Biochemist: The site on this HEPN domain-containing protein from Chitinophaga mixes lysines with exposed hydrophobic side chains. How does a small helical binder cover the greasy parts while accommodating all that positive charge?

The target is MSNAPSFKEKANQNLISAKLLIDKHIYCSSVHCSFYYCLQNLLHVLFTKKKYDKAQFIADTKNNNTGTHLQASKLIGIEIAKVNMEDYKWYQKHFPELKKLREKADYSDEFIAQEEVHEALNKAQSIATLVNKI

The starting binder is SKERIKELEELLEKLFAKLEKALQKVQEAKKSGASEERIEALEKRFERIADEIDPVQEEILELKDEQ

In silico complex, binder last:
Amino acid sequence: MSNAPSFKEKANQNLISAKLLIDKHIYCSSVHCSFYYCLQNLLHVLFTKKKYDKAQFIADTKNNNTGTHLQASKLIGIEIAKVNMEDYKWYQKHFPELKKLREKADYSDEFIAQEEVHEALNKAQSIATLVNKI
Amino acid sequence: SKERIKELEELLEKLFAKLEKALQKVQEAKKSGASEERIEALEKRFERIADEIDPVQEEILELKDEQ
């Protein structure tokens, strides 16, 4: 049995952290944690439910000169489309919006508003729910 | 501009319809027992259309953010 936490366990830790950080009014870090809760759910579904090979996934990100976020988002989008086209349309709108909030939180000199921190958490939870059903 | 965003949203709807049709062709080919080469070609077309959707959605978001 592995001693390292799974993507699902890591995602749950990020969800707990996102909520605690909102309670402490630490909004930039909360958005960061909400985003990685979402991303780690994407990775969990890809590797455990859709049986993507992890080594091949890593090789493809390097060969395509793409980041982990873009590759995971692309593959999950394809898998959602195979199951439900309306869910795919919803995902394609909302995941980039969450990604933009994380970019603002991590890299801009702007504050994250209270409504933005809740938007990030709500989108992350909605996306996680969607992808765990496919 | 609002006009550019509307143009891109209309393109996006056309790409979604194209994607749905491409998926149907993959499913029909598998059900009818088409060759592996034919099924792979249809799957690659489906994936290529999905790849076309990503930058359109990103541009829409960028333009809305500039307003």

Structural biologist: The binder has 67 residues, so higher numbers belong to the target, and every lower number we mention is the binder's. All structures and changes in binding here are computed, not measured.

Biochemist: The starting design is our baseline. Its I53 rests on Y88 and Q92, Q57 on Q92, and L61 on P96, E97 and K100. Is binding better or worse with I53F+Q57L+L61S?

Structural biologist: Far worse, by prediction. No reliable pose emerges. Serine may be too small and polar to replace L61, but the mutations can't be separated.

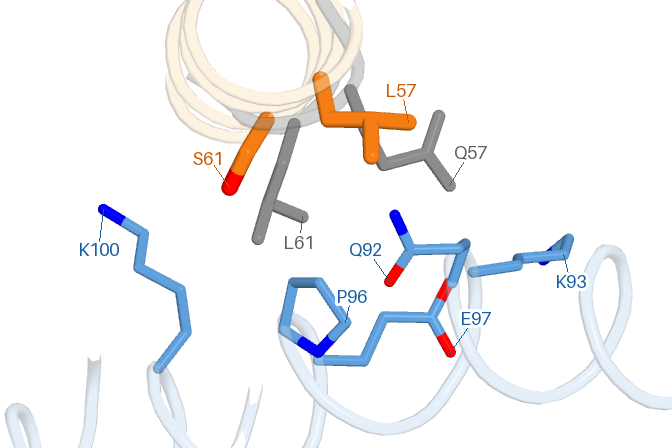
Q57L and L61S overlaid on the baseline pose near Q92, P96 and K100, with old side chains gray, new ones orange and target residues blue. Each close-up shows one of several predicted models, with close polar atoms joined by dashes; the discussion ignores those that don't recur across predictions.

Biochemist: F16 lies against Y88 and K89, and L23 against K82. Does F16A+L23P+L61F hold on as well as the baseline?

Structural biologist: No, its predicted hold is much weaker, and its placement is uncertain. Proline probably disrupts the first helix, while alanine removes an aromatic surface.

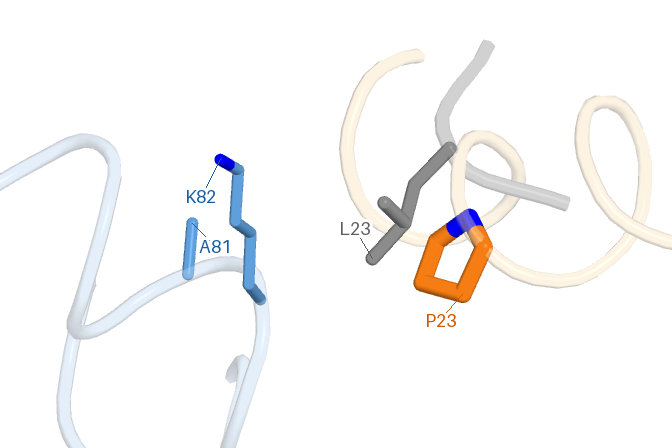
L23P overlaid on the baseline pose beside A81 and K82.

Biochemist: E62 forms a salt bridge with K100. If I order F16M+I53V+E62D, should I expect better or worse binding?

Structural biologist: Much worse. D62 keeps the bridge and M16 adds Q92, but V53 loses Y88. New bridges, E20 to K89 and E58 to K99, apparently can't compensate for altered packing around Y88.

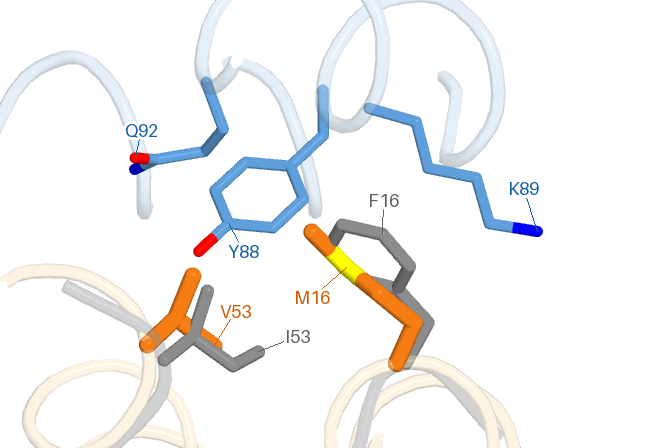
F16M and I53V beside Y88, K89 and Q92.

Biochemist: F46 touches A81 and K82, D54 hydrogen-bonds to Q92, and E58 grazes L70. Which way does affinity move with F46W+I53Y+D54H+E58Y?

Structural biologist: Sharply downward in the prediction, with no trustworthy pose. So many larger rings at once may crowd the second helix off the target.

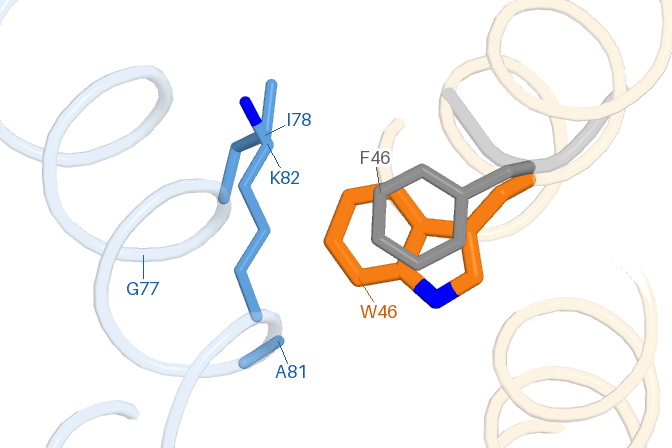
F46W near I78, A81 and K82.

Biochemist: E20 leans on M85. Does E20W+I53S+E62D, which also changes contacts with Y88, Q92 and K100, grip more tightly?

Structural biologist: Seemingly not; the modelled grip loosens greatly. W20 stays on M85, D62 bridges to K100, and S53 hydrogen-bonds to Y88 and Q92. Those bonds may be a poor trade for nonpolar packing, since water offers them too.

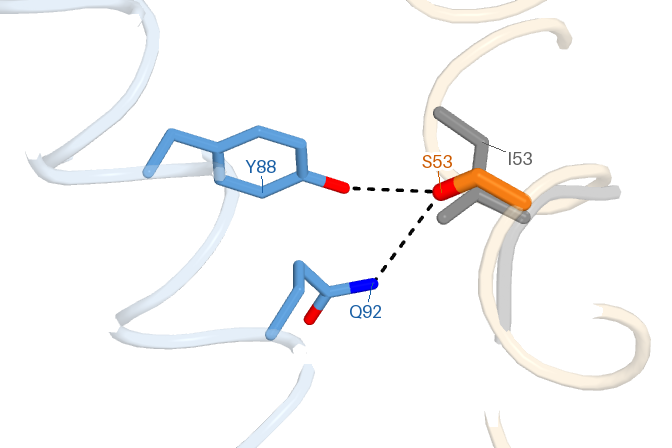
I53S beside Y88 and Q92.

Biochemist: E13 has no steady partner, whereas F16 and Q57 sit by Y88 and Q92. Better or worse with E13L+F16M+Q57Y?

Structural biologist: Predicted to be far worse. Without a dependable pose the cause is unclear, though the ring at 16 is missing again.

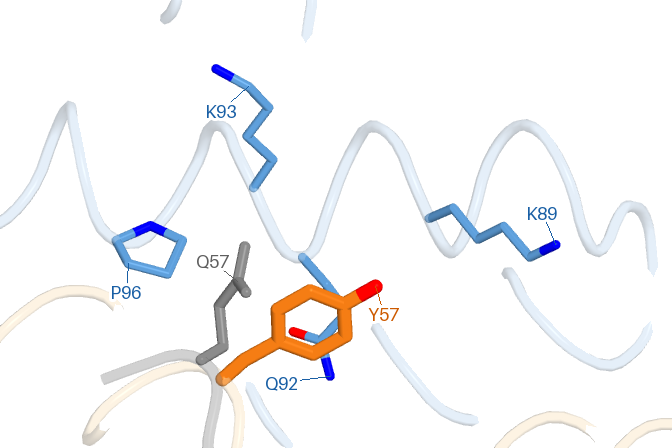
Q57Y near Q92, K93 and P96.

Biochemist: Does E13I+E20L+I53V+E62N, changing the partners of M85, Y88, Q92 and K100, hold on as well?

Structural biologist: No, far less well in the model. I13 finds no partner, L20 keeps M85, V53 loses Y88, and N62 only hydrogen-bonds to K100. Removing three acids may be costly opposite so many lysines.

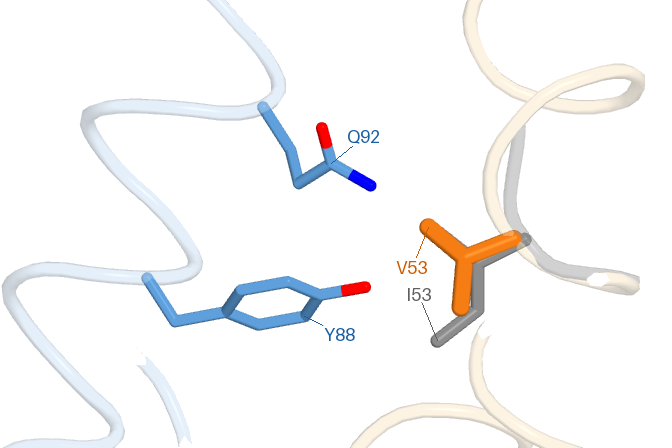
I53V next to Y88 and Q92.

Biochemist: L19 packs against M85 and Y88, and E47 brushes I78. Is E13D+L19Y+E47R+I53V worth ordering over the baseline?

Structural biologist: No, predicted binding drops. Y19 adds A81 and R47 settles on I78, while D13 has no steady contact. R47's charge near K82, or V53's loss of Y88, could outweigh those gains.

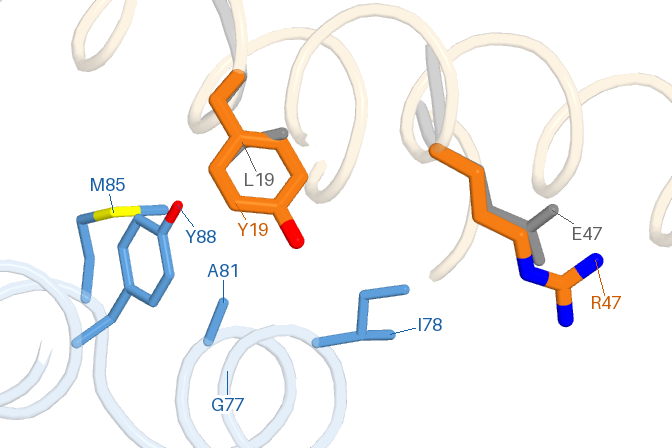
L19Y and E47R near I78, A81, M85 and Y88.

Biochemist: Where does affinity go with I53V+Q57M+L61M, along the stretch facing Y88 through K100?

Structural biologist: Steeply down, as computed. M57 adds K93 and M61 keeps leucine's partners, but V53 loses Y88 and the E62 bridge to K100 disappears. E20 pairs with K89 yet approaches the like-charged E86. These small losses may add up.

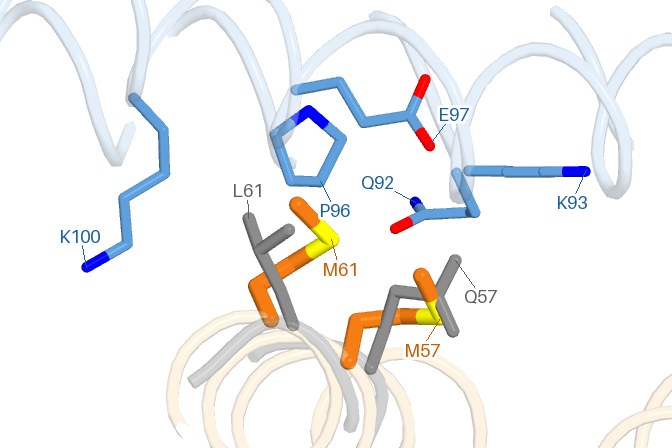
L61M and Q57M near Q92, K93, P96 and K100.

Biochemist: D51 forms a salt bridge with K74. Does E20Y+D51E+Q57V, also involving the contacts with M85 and Q92, grip more tightly?

Structural biologist: Seemingly not; the predicted grip loosens. Y20 keeps M85, E51 keeps the bridge, and V57 adds P96. E62 loses K100, and valine's weak helix preference may also contribute.

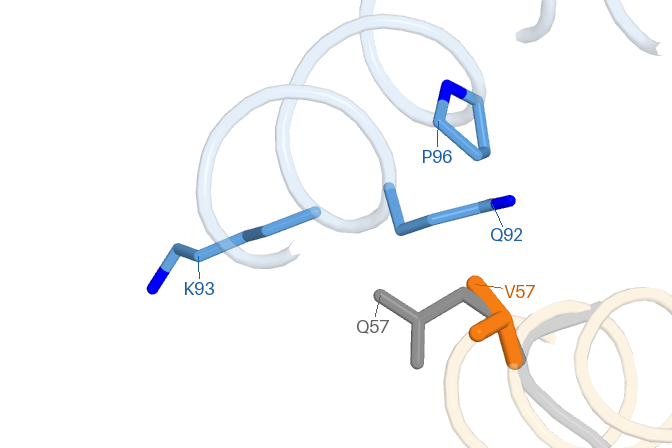
Q57V beside Q92, K93 and P96.

Biochemist: E20F+L23W+D51Y changes the residues facing M85, K82 and K74. Better or worse?

Structural biologist: Neither; predicted binding is about the same, so the baseline stays. F20 keeps M85, W23 adds a hydrogen bond to K82's backbone, and Y51 lies on K74 and I78. That packing, plus a new bridge from E13 to K89, may offset the lost K74 bridge.

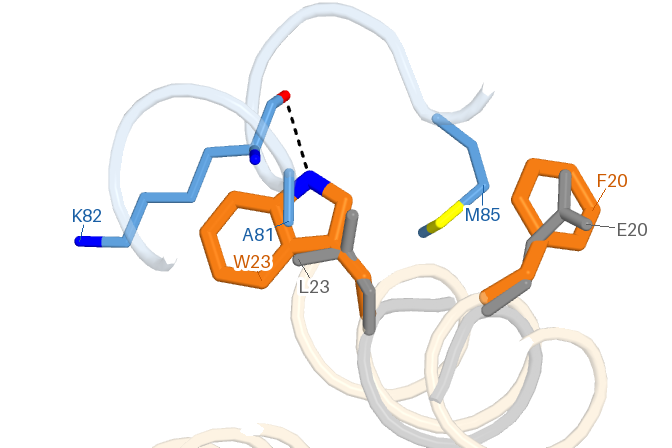
L23W and E20F beside A81, K82 and M85.

Biochemist: A50 just grazes I78 and Y88. Does E13W+L23F+A50G hold on as well?

Structural biologist: No, it is predicted to hold far less well, with no settled pose. Glycine may weaken the helix there, but nothing isolates it.

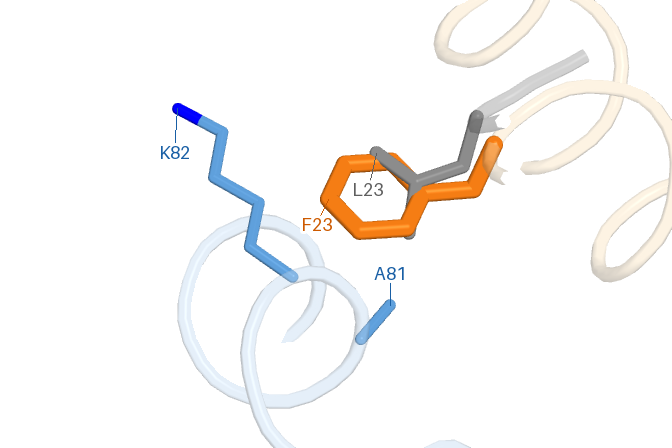
L23F beside A81 and K82.

Biochemist: E20D+E47F+L61E+E62A alters contacts with M85, I78 and the patch from P96 to K100. Should I order it?

Structural biologist: Expect much worse binding. The pose is unresolved, but E61 would plausibly put a charge against P96 and the acidic E97, while A62 cannot pair with K100.

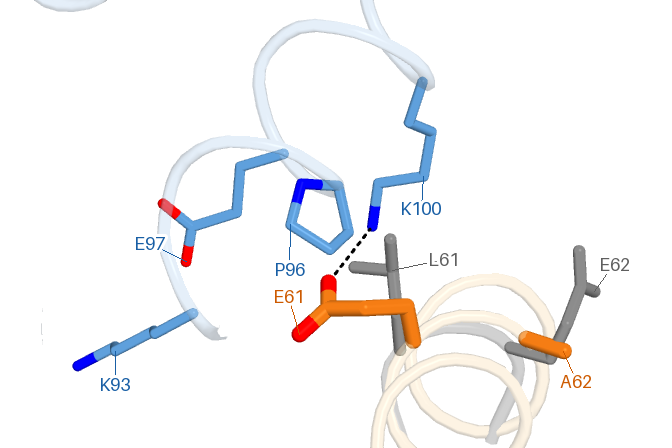
L61E and E62A near P96, E97 and K100.

Biochemist: F16 and L19 share Y88, while Q57 meets Q92 and E62 meets K100. Which way does affinity move with F16D+L19I+Q57E+E62Q?

Structural biologist: Far downward in the model, with no convincing placement. Aspartate is probably a poor substitute for a ring against Y88.

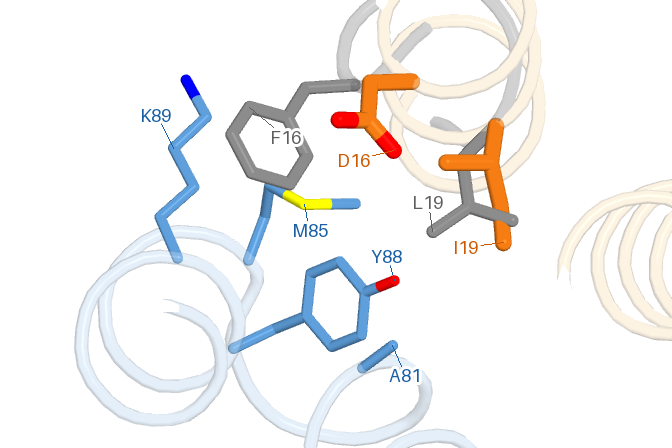
L19I and F16D near M85, Y88 and K89.

Biochemist: L19V+E20A+L61A shortens side chains facing M85, Y88 and the P96 patch. A tighter grip?

Structural biologist: Seemingly not; it is computed to be much looser. V19 keeps only M85, A20 scarcely reaches it, and A61 keeps only P96. F16 gains Q92, but the combined loss of packing probably dominates.

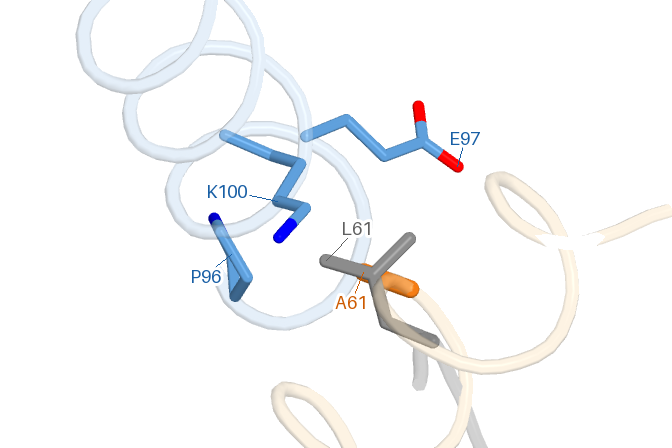
L61A beside P96, E97 and K100.

Biochemist: F16E+E20V+F46Y+D51Y changes contacts running from K74 to K89. Better or worse?

Structural biologist: Far worse, the prediction says, and no pose is credible. D51Y was tolerated in another combination, so I suspect the charge at 16 or the hydroxyl at 46.

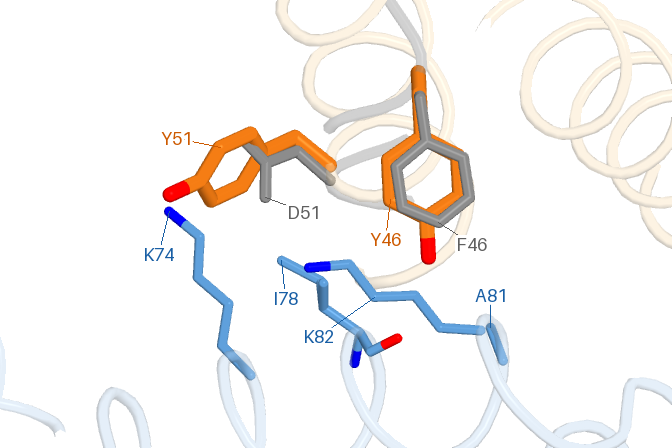
F46Y and D51Y overlaid on the baseline pose near K74, I78, A81 and K82.

Biochemist: D65 packs against K100 and pairs with its charge. Does F16Y+L19V+E47R+D65A, also changing the neighbors of Y88, M85 and I78, hold on as well?

Structural biologist: Yes, and even better by prediction, so it becomes the baseline. Y16 covers Y88, K89 and Q92, R47 lies on I78, and Q57 gains K93. V19 only skims M85 and Y88, A65 has no steady partner, and F46 loses K82. Broader aromatic packing may help, but the credit can't be assigned.

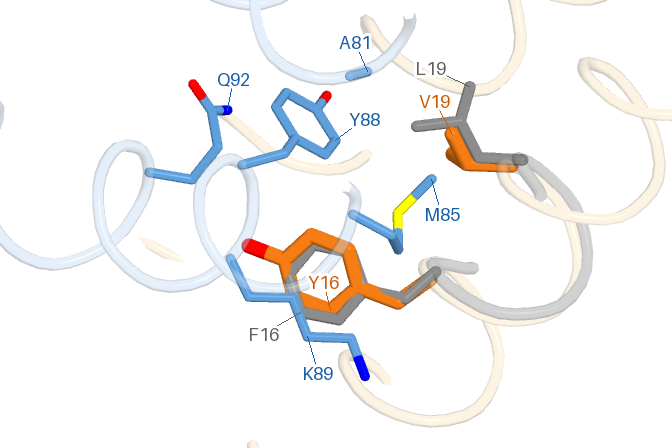
F16Y and L19V near M85, Y88, K89 and Q92.

Biochemist: In this baseline, D54 hydrogen-bonds to Q92, while E58 and E62 hardly reach K100. Would you order D54G+E58Y+E62D?

Structural biologist: Yes, predicted binding improves, and all three mutations join the baseline. Y58 spreads over L70, P96 and K100, D62 bridges to K100, and D51 packs against K74. G54 gives up the hydrogen bond. The ring plausibly covers a nonpolar patch, perhaps with glycine making room, since E58Y fared badly among bulkier companions.

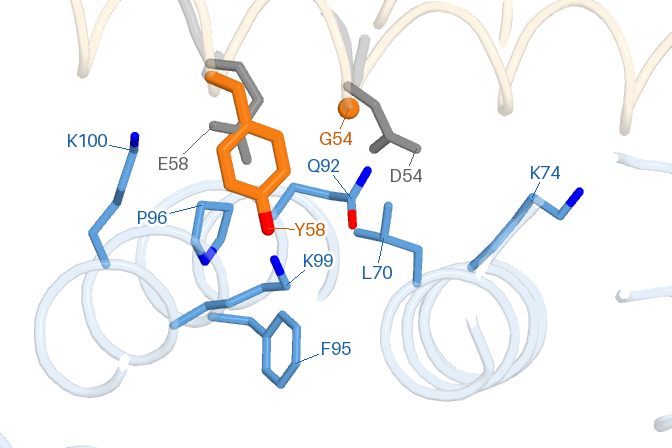
E58Y and D54G near L70, Q92, P96 and K100.

Biochemist: Now I53 touches Q92, Q57 touches Q92 and K93, and Y58 covers L70, P96 and K100. Where does affinity go with I53V+Q57W+Y58F?

Structural biologist: Essentially nowhere in the model, so the baseline stays. V53 reaches Y88 this time, W57 adds P96, and F58 adds K99. The extra contacts don't explain the flat result, though it suggests the hydroxyl at 58 is dispensable.

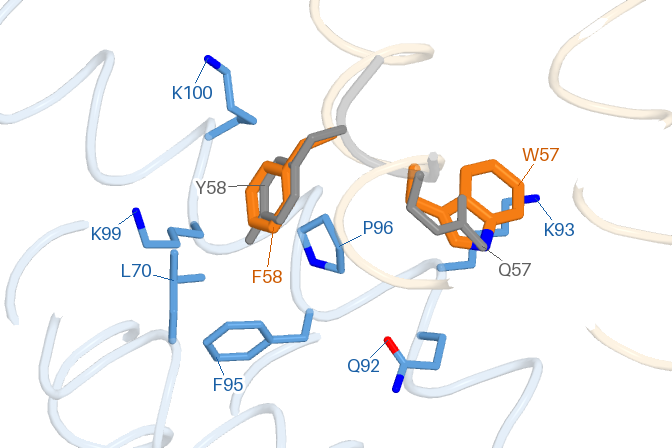
Y58F and Q57W near L70, K93, P96 and K99.

Biochemist: Which design comes out best overall?

Structural biologist: The one carrying F16Y+L19V+E47R+D54G+E58Y+E62D+D65A. It has a confidently modelled interface and is predicted to bind far better than the start.

Its sequence is SKERIKELEELLEKLYAKVEKALQKVQEAKKSGASEERIEALEKRFRRIADEIGPVQYEILDLKAEQ

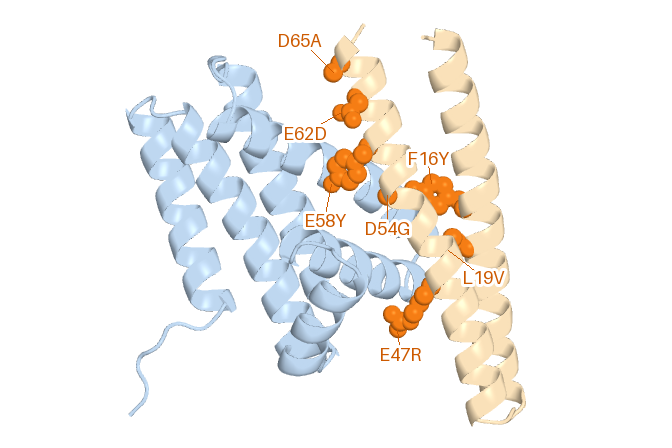
The whole final complex, with the target pale blue, the binder pale orange and side chains differing from the start as orange spheres.

Biochemist: So what does this target want from a binder?

Structural biologist: The predictions favor aromatic rings at binder position 16, against Y88, K89 and Q92, and at 58, over L70, P96 and K100. They favor leucine at 61 on P96 and E97, and an acid at 62 for K100. F46 and R47 cover I78, despite R47's proximity to K82, while a hydrophobic residue at 53 and Q57 flank Q92. Positions 20, 23 and 51, facing M85, K82 and K74, can accept rings together, without a predicted gain.

The lysines seem to offer packing surface as well as charge, and not every salt bridge is needed. Since mutations always come in groups, the cautions are inferences: avoid losing the ring at 16, replacing L61 or F46, putting serine at 53 or proline in a helix, and crowding the second helix with many rings at once.